# Fitting a helical minibinder to ribosomal protein uL24

How does a helix grip a surface of strands and loops where greasy side chains lie among charged ones? It has to cover the nonpolar atoms while leaving each charge access to water or a suitable partner. That is the problem posed by our target, large ribosomal subunit protein uL24 from Finegoldia magna.

Here is the target: MKIKNGDTVIVISGKDKGKTGNVIEVLAKKNKVVVEGVNIVTKHQKANGRGVESGLIKKEAPIDVSNVMYYDAKNKKGTRLGYKFEDGKKVRFMKSNNETIK

And here is the starting minibinder, 72 residues long: SNEERVLRLLKKREKRAFRKAMRIFKKERPSKEDYNEIYRTLWRLSDKYAKYKSFVRIYEDVSKGFREFLAQ

Modelled complex:
Amino acid sequence: MKIKNGDTVIVISGKDKGKTGNVIEVLAKKNKVVVEGVNIVTKHQKANGRGVESGLIKKEAPIDVSNVMYYDAKNKKGTRLGYKFEDGKKVRFMKSNNETIK
Amino acid sequence: SNEERVLRLLKKREKRAFRKAMRIFKKERPSKEDYNEIYRTLWRLSDKYAKYKSFVRIYEDVSKGFREFLAQ
């Protein structure tokens, strides 16, 4: 998966299309990512013990990595990523302008 | 404090990660990378601990701080 923790991405499909956010977590085995501020769900949590305790938490649910692109903030557009080798190391680059991502 | 209450709930390995996250959150000027690490740590713990109000309050504080940082 070319998207990494800490990347800024833009949502390209679905209800959150057009939102940008930071990748909090990459779930590589499921091809999913968690993006700050994107796909917010409400979880109703019940405390240990008897009765109902109101425990609502809003947190980001994972979304499929195909629903996002790396966001080139300088050019204000999403870009696909590629791999190339520089000094014997595999690095990512933005396909839109061939610039390397560190 | 909510931090102390959460620490009593966590397993040993989780305590180490949580203490690190809280130490970073208390820095004078946390970086973007610092906030990503803090939020990721809490996001991971929320699967098990979101049922505890002490955890939820810390999670909300960190989430608010991160959003404010990004809005600058």
């Amino acid at each position: 998966m070319k998207i990494k923790n800490g990347d800024t991405v833009i949502v390209i499909s679905g209800k959150d299309k057009g939102k940008t956010g930071n990748v909090i977590e990459v779930l590589a085995k499921k091809n999913k990512v968690v993006v700050e501020g994107v796909n917010i769900v409400t979880k109703h949590q019940k405390a240990n013990g008897r009765g109902v305790e109101s425990g609502l938490i809003k947190k980001e649910a994972p979304i499929d990595v195909s629903n996002v692109m790396y966001y080139d903030a300088k050019n204000k557009k999403g870009t696909r990523l590629g791999y190339k080798f520089e000094d014997g190391k595999k690095v990512r680059f933005m396909k839109s302008n061939n610039e390397t991502i560190k | 404090s909510n931090e102390e209450r959460v620490l009593r709930l966590l397993k040993k390995r989780e305590k180490r990660a949580f203490r690190k996250a809280m130490r970073i959150f208390k820095k004078e000027r946390p970086s973007k990378e610092d906030y990503n690490e803090i939020y990721r740590t809490l996001w991971r713990l929320s699967d098990k601990y979101a049922k505890y109000k002490s955890f939820v309050r810390i999670y909300e504080d960190v989430s608010k701080g991160f959003r404010e940082f990004l809005a600058q």

All the structures are computed, and every verdict on binding is a prediction from a modelled interface, not a measurement.

At the start, the binder's third helix makes most of the contacts. Its Tyr39 and Arg40 lie against target Ile24, its Trp43 rests on target Val34 and Pro62, and its Arg44 and Asp47 pair with target Glu25 and Lys59. The following loop and fourth helix reach target Ile57. We compare each variant with the parent sequence, meaning the best design so far.

## 1. K53H

Next to the parent sequence, the K53H variant is predicted to bind the target about equally well. Neither lysine nor histidine holds a steady target contact from this spot in the fourth helix. Binder Ser46 and Tyr59 lose their packing against target Lys59, at no apparent cost. We keep the lysine.

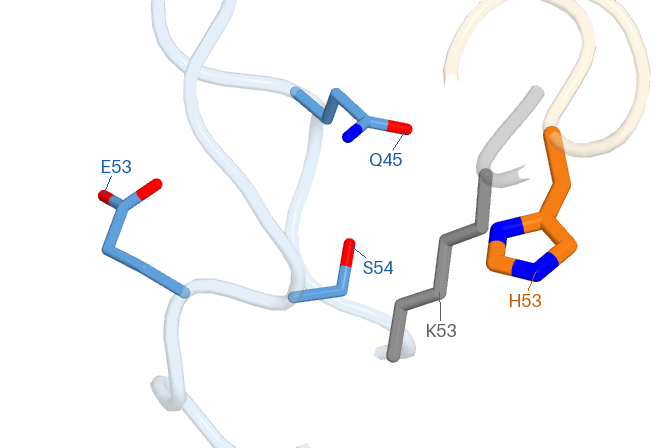
K53H, with the old side chain in gray, the new one in orange, and target Gln45, Glu53 and Ser54 in blue. Each close-up shows one of several predicted models, with close polar atoms joined by dashes; some don't hold up in repeat predictions, and the text doesn't count them.

## 2. A50G

The A50G variant's predicted binding far outperforms that of the parent sequence. Alanine, in the loop after the third helix, rests on target Ile57, whereas glycine only grazes that residue, Gln45, Gly55 and Leu56. The gains appear elsewhere: binder Lys51 forms a hydrogen bond with target Gly55, backbone to backbone, while binder Phe55 meets target Ile57 and binder Trp43 meets target Ile24. Glycine's small size and backbone freedom may let the loop settle closer. A50G is carried forward.

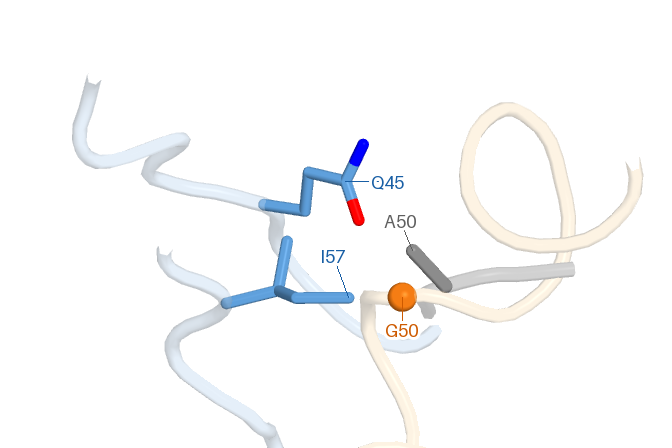
A50G beside target Gln45 and Ile57.

## 3. W43K

Under W43K, binding to the target is predicted to be far worse. In the third helix, binder Trp43 covers target Ile24, Val34 and Lys59, with hydrogen bonds to Lys59 and the backbone of Glu60. The lysine variant has no reliable modelled placement, so we cannot describe its contacts. Presumably a slender, charged chain cannot replace a broad ring on this largely nonpolar patch. Tryptophan stays.

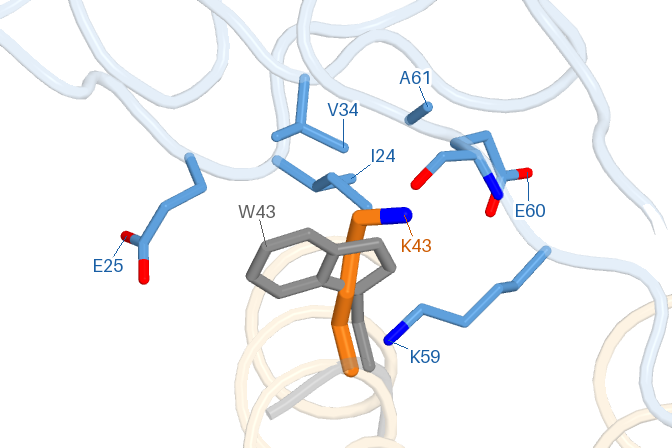
W43K laid onto the parent's pose, with target Ile24, Val34, Lys59 and Glu60.

## 4. L70R

Compared with the parent sequence, the L70R variant is expected to bind about as well. Leucine, late in the fourth helix, just brushes target Asn22 and Glu36. Arginine forms a salt bridge with that glutamate and a hydrogen bond to the backbone of target Thr20. These may only repay the cost of taking a flexible, charged group out of water. The substitution is set aside.

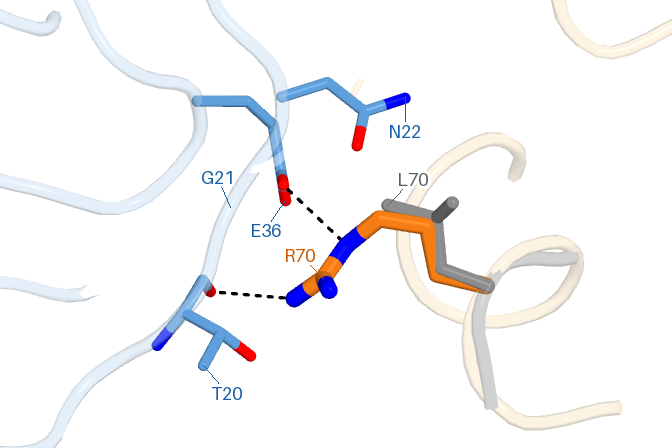
L70R with target Thr20, Gly21, Asn22 and Glu36.

## 5. F55E

The F55E variant's computed binding falls far short of the parent sequence's. Phenylalanine in the fourth helix leans on target Ile57, but glutamate finds no lasting partner. Binder Val56 also leaves target Gly55, and binder Arg40 loses its hydrogen bond to target Ile24. A new hydrogen bond from binder Asn36 to target Asn22 does not make up the difference. The likely problem is lost nonpolar cover, and we retain phenylalanine.

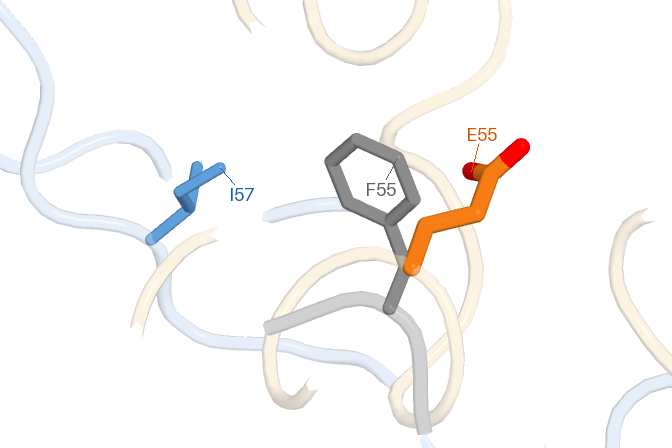
F55E next to target Ile57.

## 6. R40D

With R40D, predicted binding is much worse. From the third helix, binder Arg40 stretches along target Ile24 and Glu25 and hydrogen bonds to the Ile24 backbone. The aspartate variant cannot be placed with confidence. We can infer that aspartate is too short for this job and brings a negative charge near target Glu25. Arginine remains.

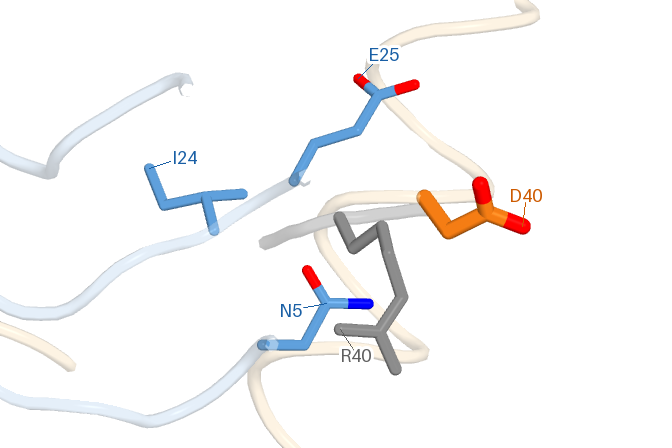
R40D with target Asn5, Ile24 and Glu25.

## 7. L9F

Set against the parent sequence, the L9F variant is predicted to bind similarly. This position belongs to the first helix, and neither side chain steadily touches the target. Binder Arg40 picks up a contact with target Asn5, without evident benefit, so we keep leucine.

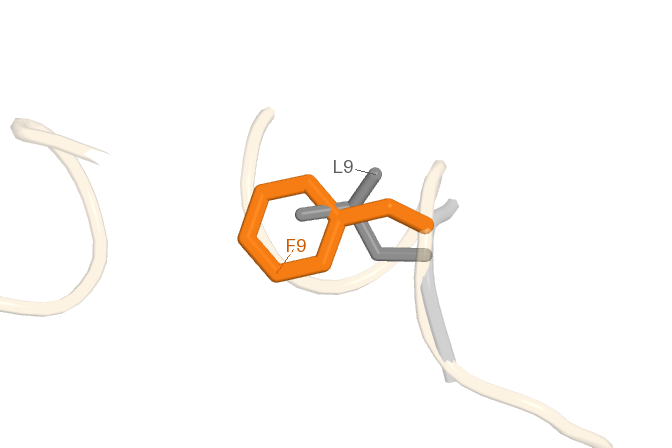
L9F, with no target residue close enough to draw.

## 8. N36V

The N36V variant's modelled binding outperforms that of the parent sequence. Asparagine in the third helix only skims target Gly6, Asn22, Val23 and Ile24. Valine settles against Gly6, and binder Lys32 gains a hydrogen bond to that glycine's backbone. A compact nonpolar group probably suits this spot better than an amide with no steady hydrogen bond to the target. N36V joins A50G in the parent sequence.

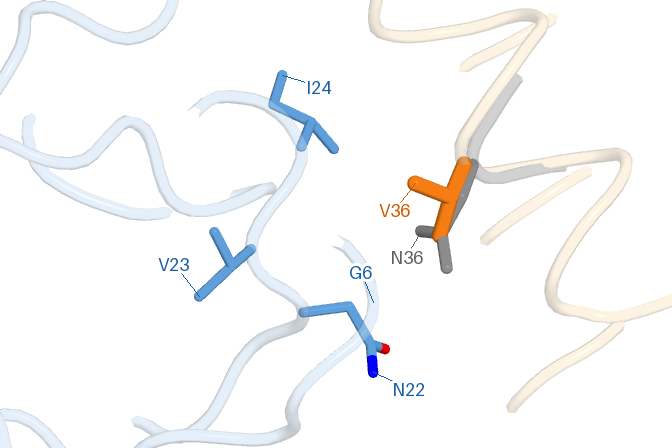
N36V among target Gly6, Asn22, Val23 and Ile24.

## 9. W43F

Under W43F, binding is expected to be far worse. Phenylalanine still reaches target Ile24, Val34 and Lys59, but it gives up tryptophan's contact with target Pro62 and the hydrogen bonds to Lys59 and the Glu60 backbone. Binder Ser46 also loses its packing against target Lys59. An aromatic ring alone seems insufficient: the indole's size and its NH donor may both matter. We stay with tryptophan.

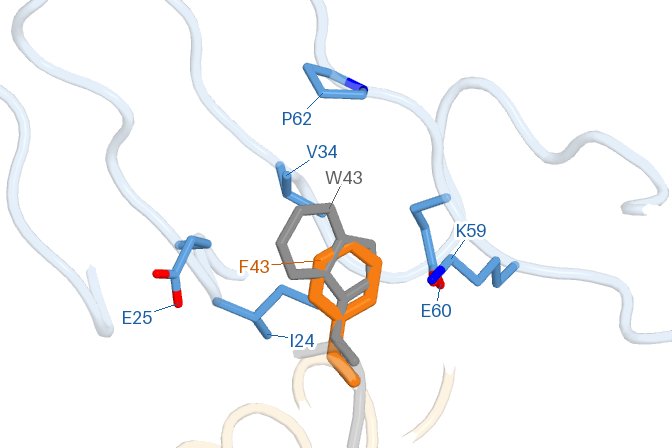
W43F with target Ile24, Val34, Lys59, Glu60 and Pro62.

## 10. P30R

Next to the parent sequence, the P30R variant has much the same predicted affinity. In this loop before the third helix, neither proline nor arginine keeps hold of the target, which probably explains why so large a chemical change matters so little. Proline is retained.

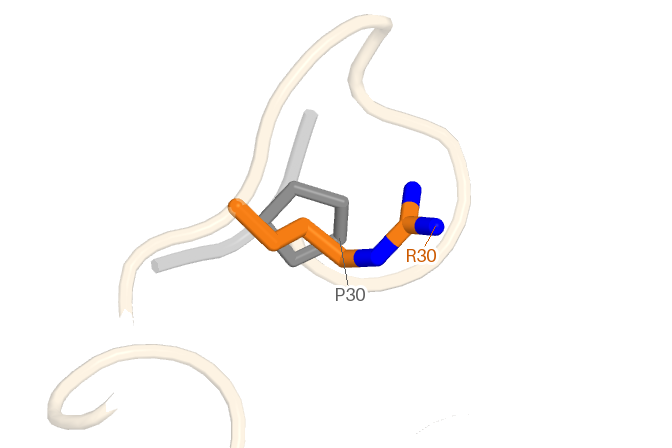
P30R, with no target residue near enough to show.

## 11. Y39K

The Y39K variant's predicted binding surpasses that of the parent sequence. Tyrosine in the third helix contacts target Ile24, Glu36 and Glu60, hydrogen bonding to the last. Lysine still lies along Ile24 and Glu36, and now forms salt bridges with both glutamates. A hydrocarbon stem with a positive tip appears well matched to this mixed surface.

Elsewhere, binder Lys32 trades its hydrogen bond to target Gly6 for packing against target Asn22, and binder Trp43 stops resting on target Lys59. We carry Y39K forward.

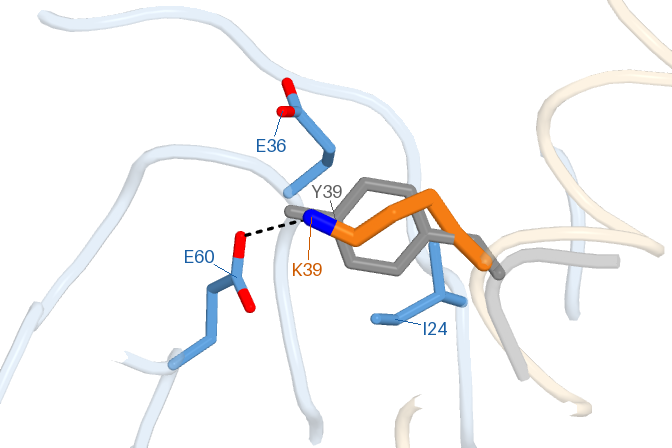
Y39K with target Ile24, Glu36 and Glu60.

## 12. S63N

Under S63N, computed binding is essentially unaffected. Serine in the fourth helix grazes target Glu36, and asparagine makes no persistent contact. Binder Lys39 loses its packing and salt bridge with that glutamate, while binder Trp43 regains target Lys59. Either the changes offset each other or that particular bridge may contribute little. Serine stays.

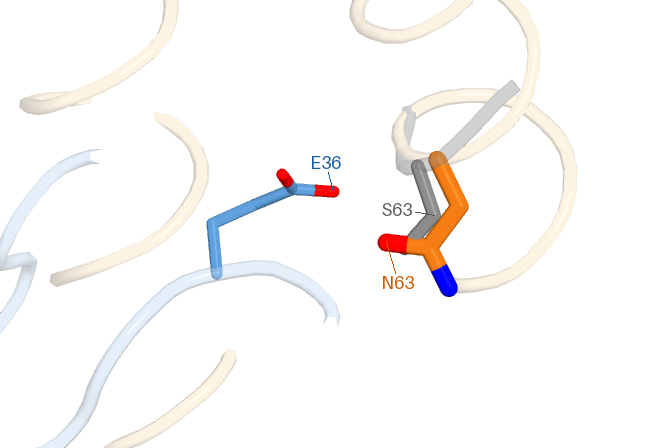
S63N near target Glu36.

## 13. K32Q

Relative to the parent sequence, the K32Q variant is predicted to bind about equally well. Both side chains, early in the third helix, lie against target Asn22, so a positive charge seems unnecessary for this contact. The parent sequence is unchanged.

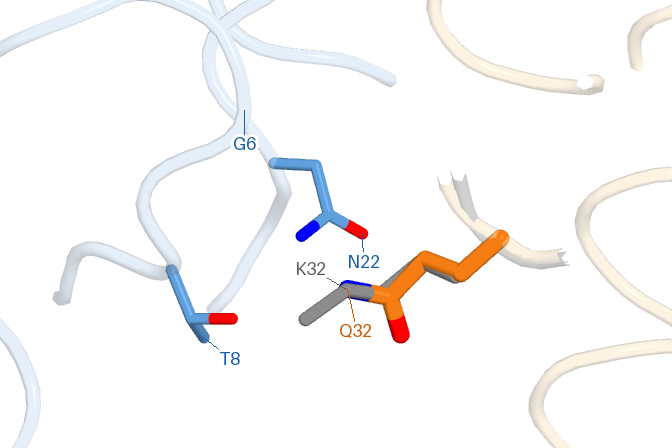
K32Q with target Gly6, Thr8 and Asn22.

## 14. S63Y

The S63Y variant underperforms the parent sequence in predicted binding. Serine makes only glancing contact with target Glu36, and the much larger tyrosine merely brushes target Glu36 and Gly37. The contacts do not explain the loss. We again keep serine.

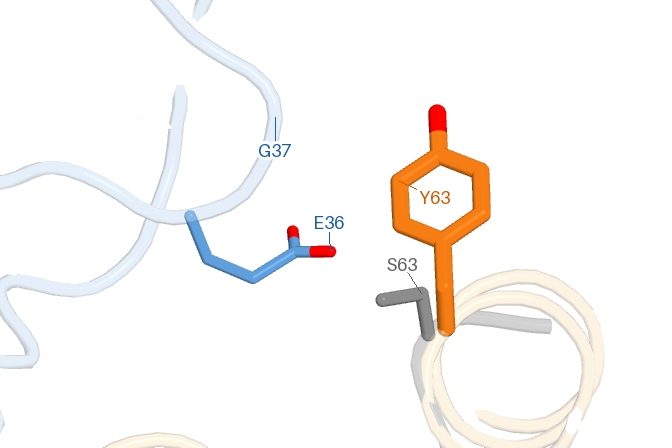
S63Y beside target Glu36 and Gly37.

## 15. W43K

Under W43K, now in a parent sequence that also carries N36V and Y39K, predicted binding is again far worse. Tryptophan here covers target Ile24, Glu25, Val34 and Pro62 and hydrogen bonds to the Glu60 backbone. With lysine, no dependable arrangement of the complex emerges. The gains nearby apparently do not make tryptophan dispensable, and it stays.

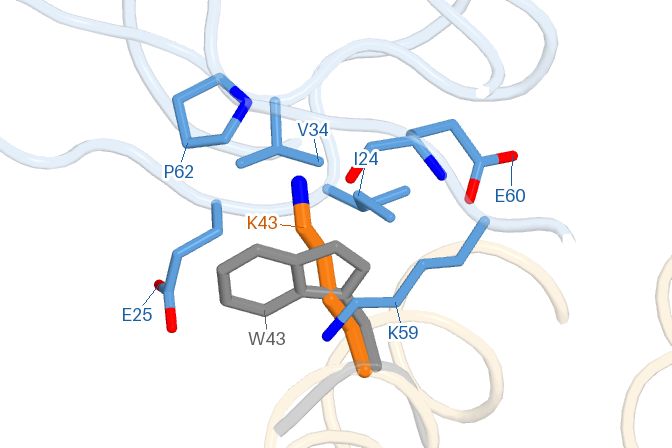
W43K superimposed on the parent's pose, with target Ile24, Glu25, Val34, Glu60 and Pro62.

## 16. R57K

Beside the parent sequence, the R57K variant is expected to bind about as well. The substitution preserves a positive charge in the fourth helix, where neither side chain steadily engages the target. Little seems to change at the interface, and we keep arginine.

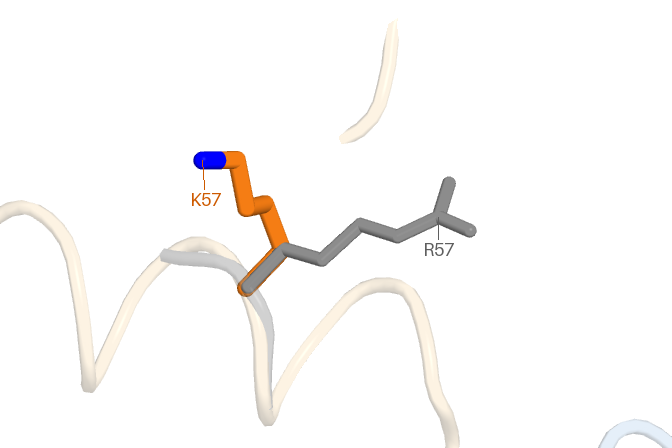
R57K, with no target residue within drawing range.

## 17. S46Y

The S46Y variant's modelled binding falls below that of the parent sequence. Serine in the third helix hydrogen bonds to target Lys59. Tyrosine instead spreads over target Ile57, Lys58 and Lys59, bonding to the Lys58 backbone, and binder Trp43 regains target Lys59. But binder Phe55, Val56 and Tyr59 all lose target Ile57. The bulky ring seems to win its contacts by displacing the fourth helix, so serine remains.

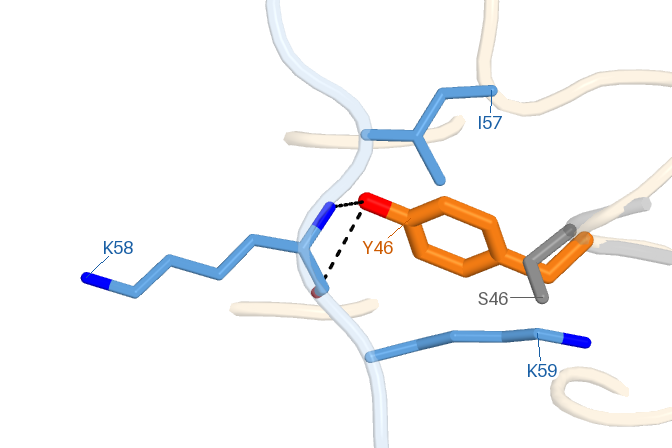
S46Y along target Ile57, Lys58 and Lys59.

## 18. V36I

With V36I, predicted binding is practically unchanged. In the current parent sequence, binder Val36 sits against target Gly6, Asn22 and Ile24, and isoleucine meets the same residues. There appears to be room for an extra carbon but no reward for it. We keep valine.

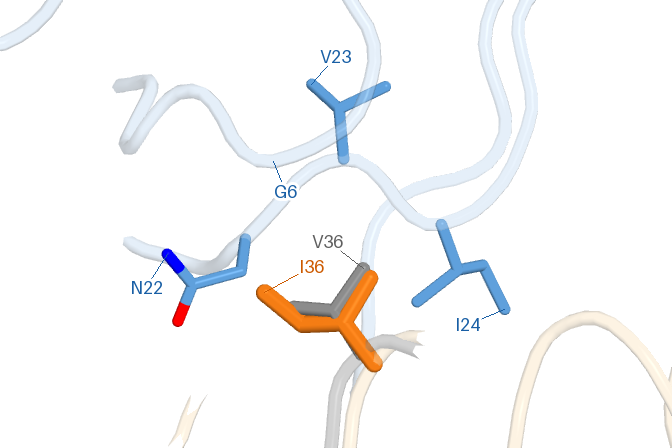
V36I among target Gly6, Asn22, Val23 and Ile24.

## 19. K39I

Next to the parent sequence, the K39I variant is predicted to bind worse. Isoleucine preserves the contact with target Ile24 but loses the packing against target Glu36 and the salt bridges to Glu36 and Glu60. Binder Lys32 also leaves target Asn22, while binder Trp43 recovers target Lys59. As with the earlier tyrosine, the comparison suggests that lysine's charged tip adds something that packing cannot. Lysine stays.

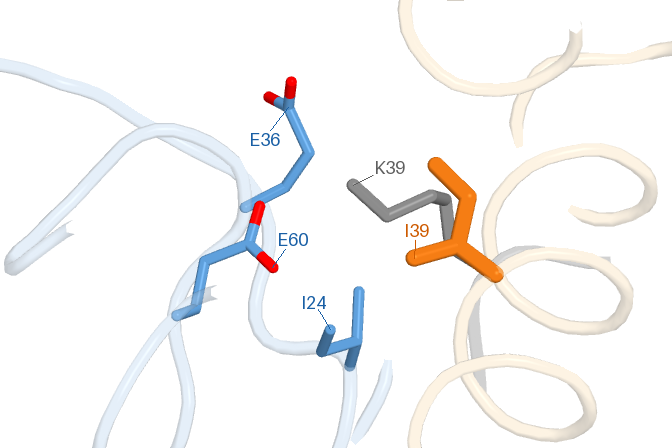
K39I with target Ile24, Glu36 and Glu60.

## What this target wants from a binder

The best design in the series is A50G/N36V/Y39K, which has a confidently modelled interface and is predicted to bind far better than the start.

Its sequence is: SNEERVLRLLKKREKRAFRKAMRIFKKERPSKEDYVEIKRTLWRLSDKYGKYKSFVRIYEDVSKGFREFLAQ

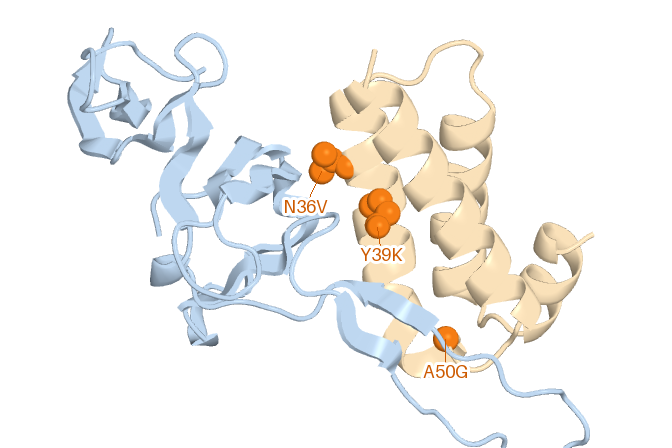
The whole final complex, with the target in pale blue, the binder in pale orange, and the side chains that differ from the start as orange spheres.

The predictions favor an interface built around the binder's third helix. They call for tryptophan at position 43, covering target Ile24, Val34 and Pro62 while bonding to the Glu60 backbone, and arginine at 40, lying along target Ile24 and Glu25. At binder position 39 they prefer lysine, within reach of target Glu36 and Glu60, to tyrosine or isoleucine. At 36 they favor a branched nonpolar side chain, either valine or isoleucine. Binder Arg44 and Asp47 add salt bridges, though no variant tests their worth.

Around target Ile57, the predictions favor nonpolar cover from binder Phe55, accompanied by Val56 and Tyr59. Small binder residues nearby, glycine at 50 and serine at 46, seem to let that cover close.

They argue against lysine or even phenylalanine at binder position 43, aspartate at 40, glutamate at 55, and bulky tyrosine at 46 or 63. The substitutions tried at 9, 30, 32, 53, 57 and 70 make little difference. For this target, the predictions favor keeping both nonpolar patches covered and adding a contact only where it leaves that packing largely intact.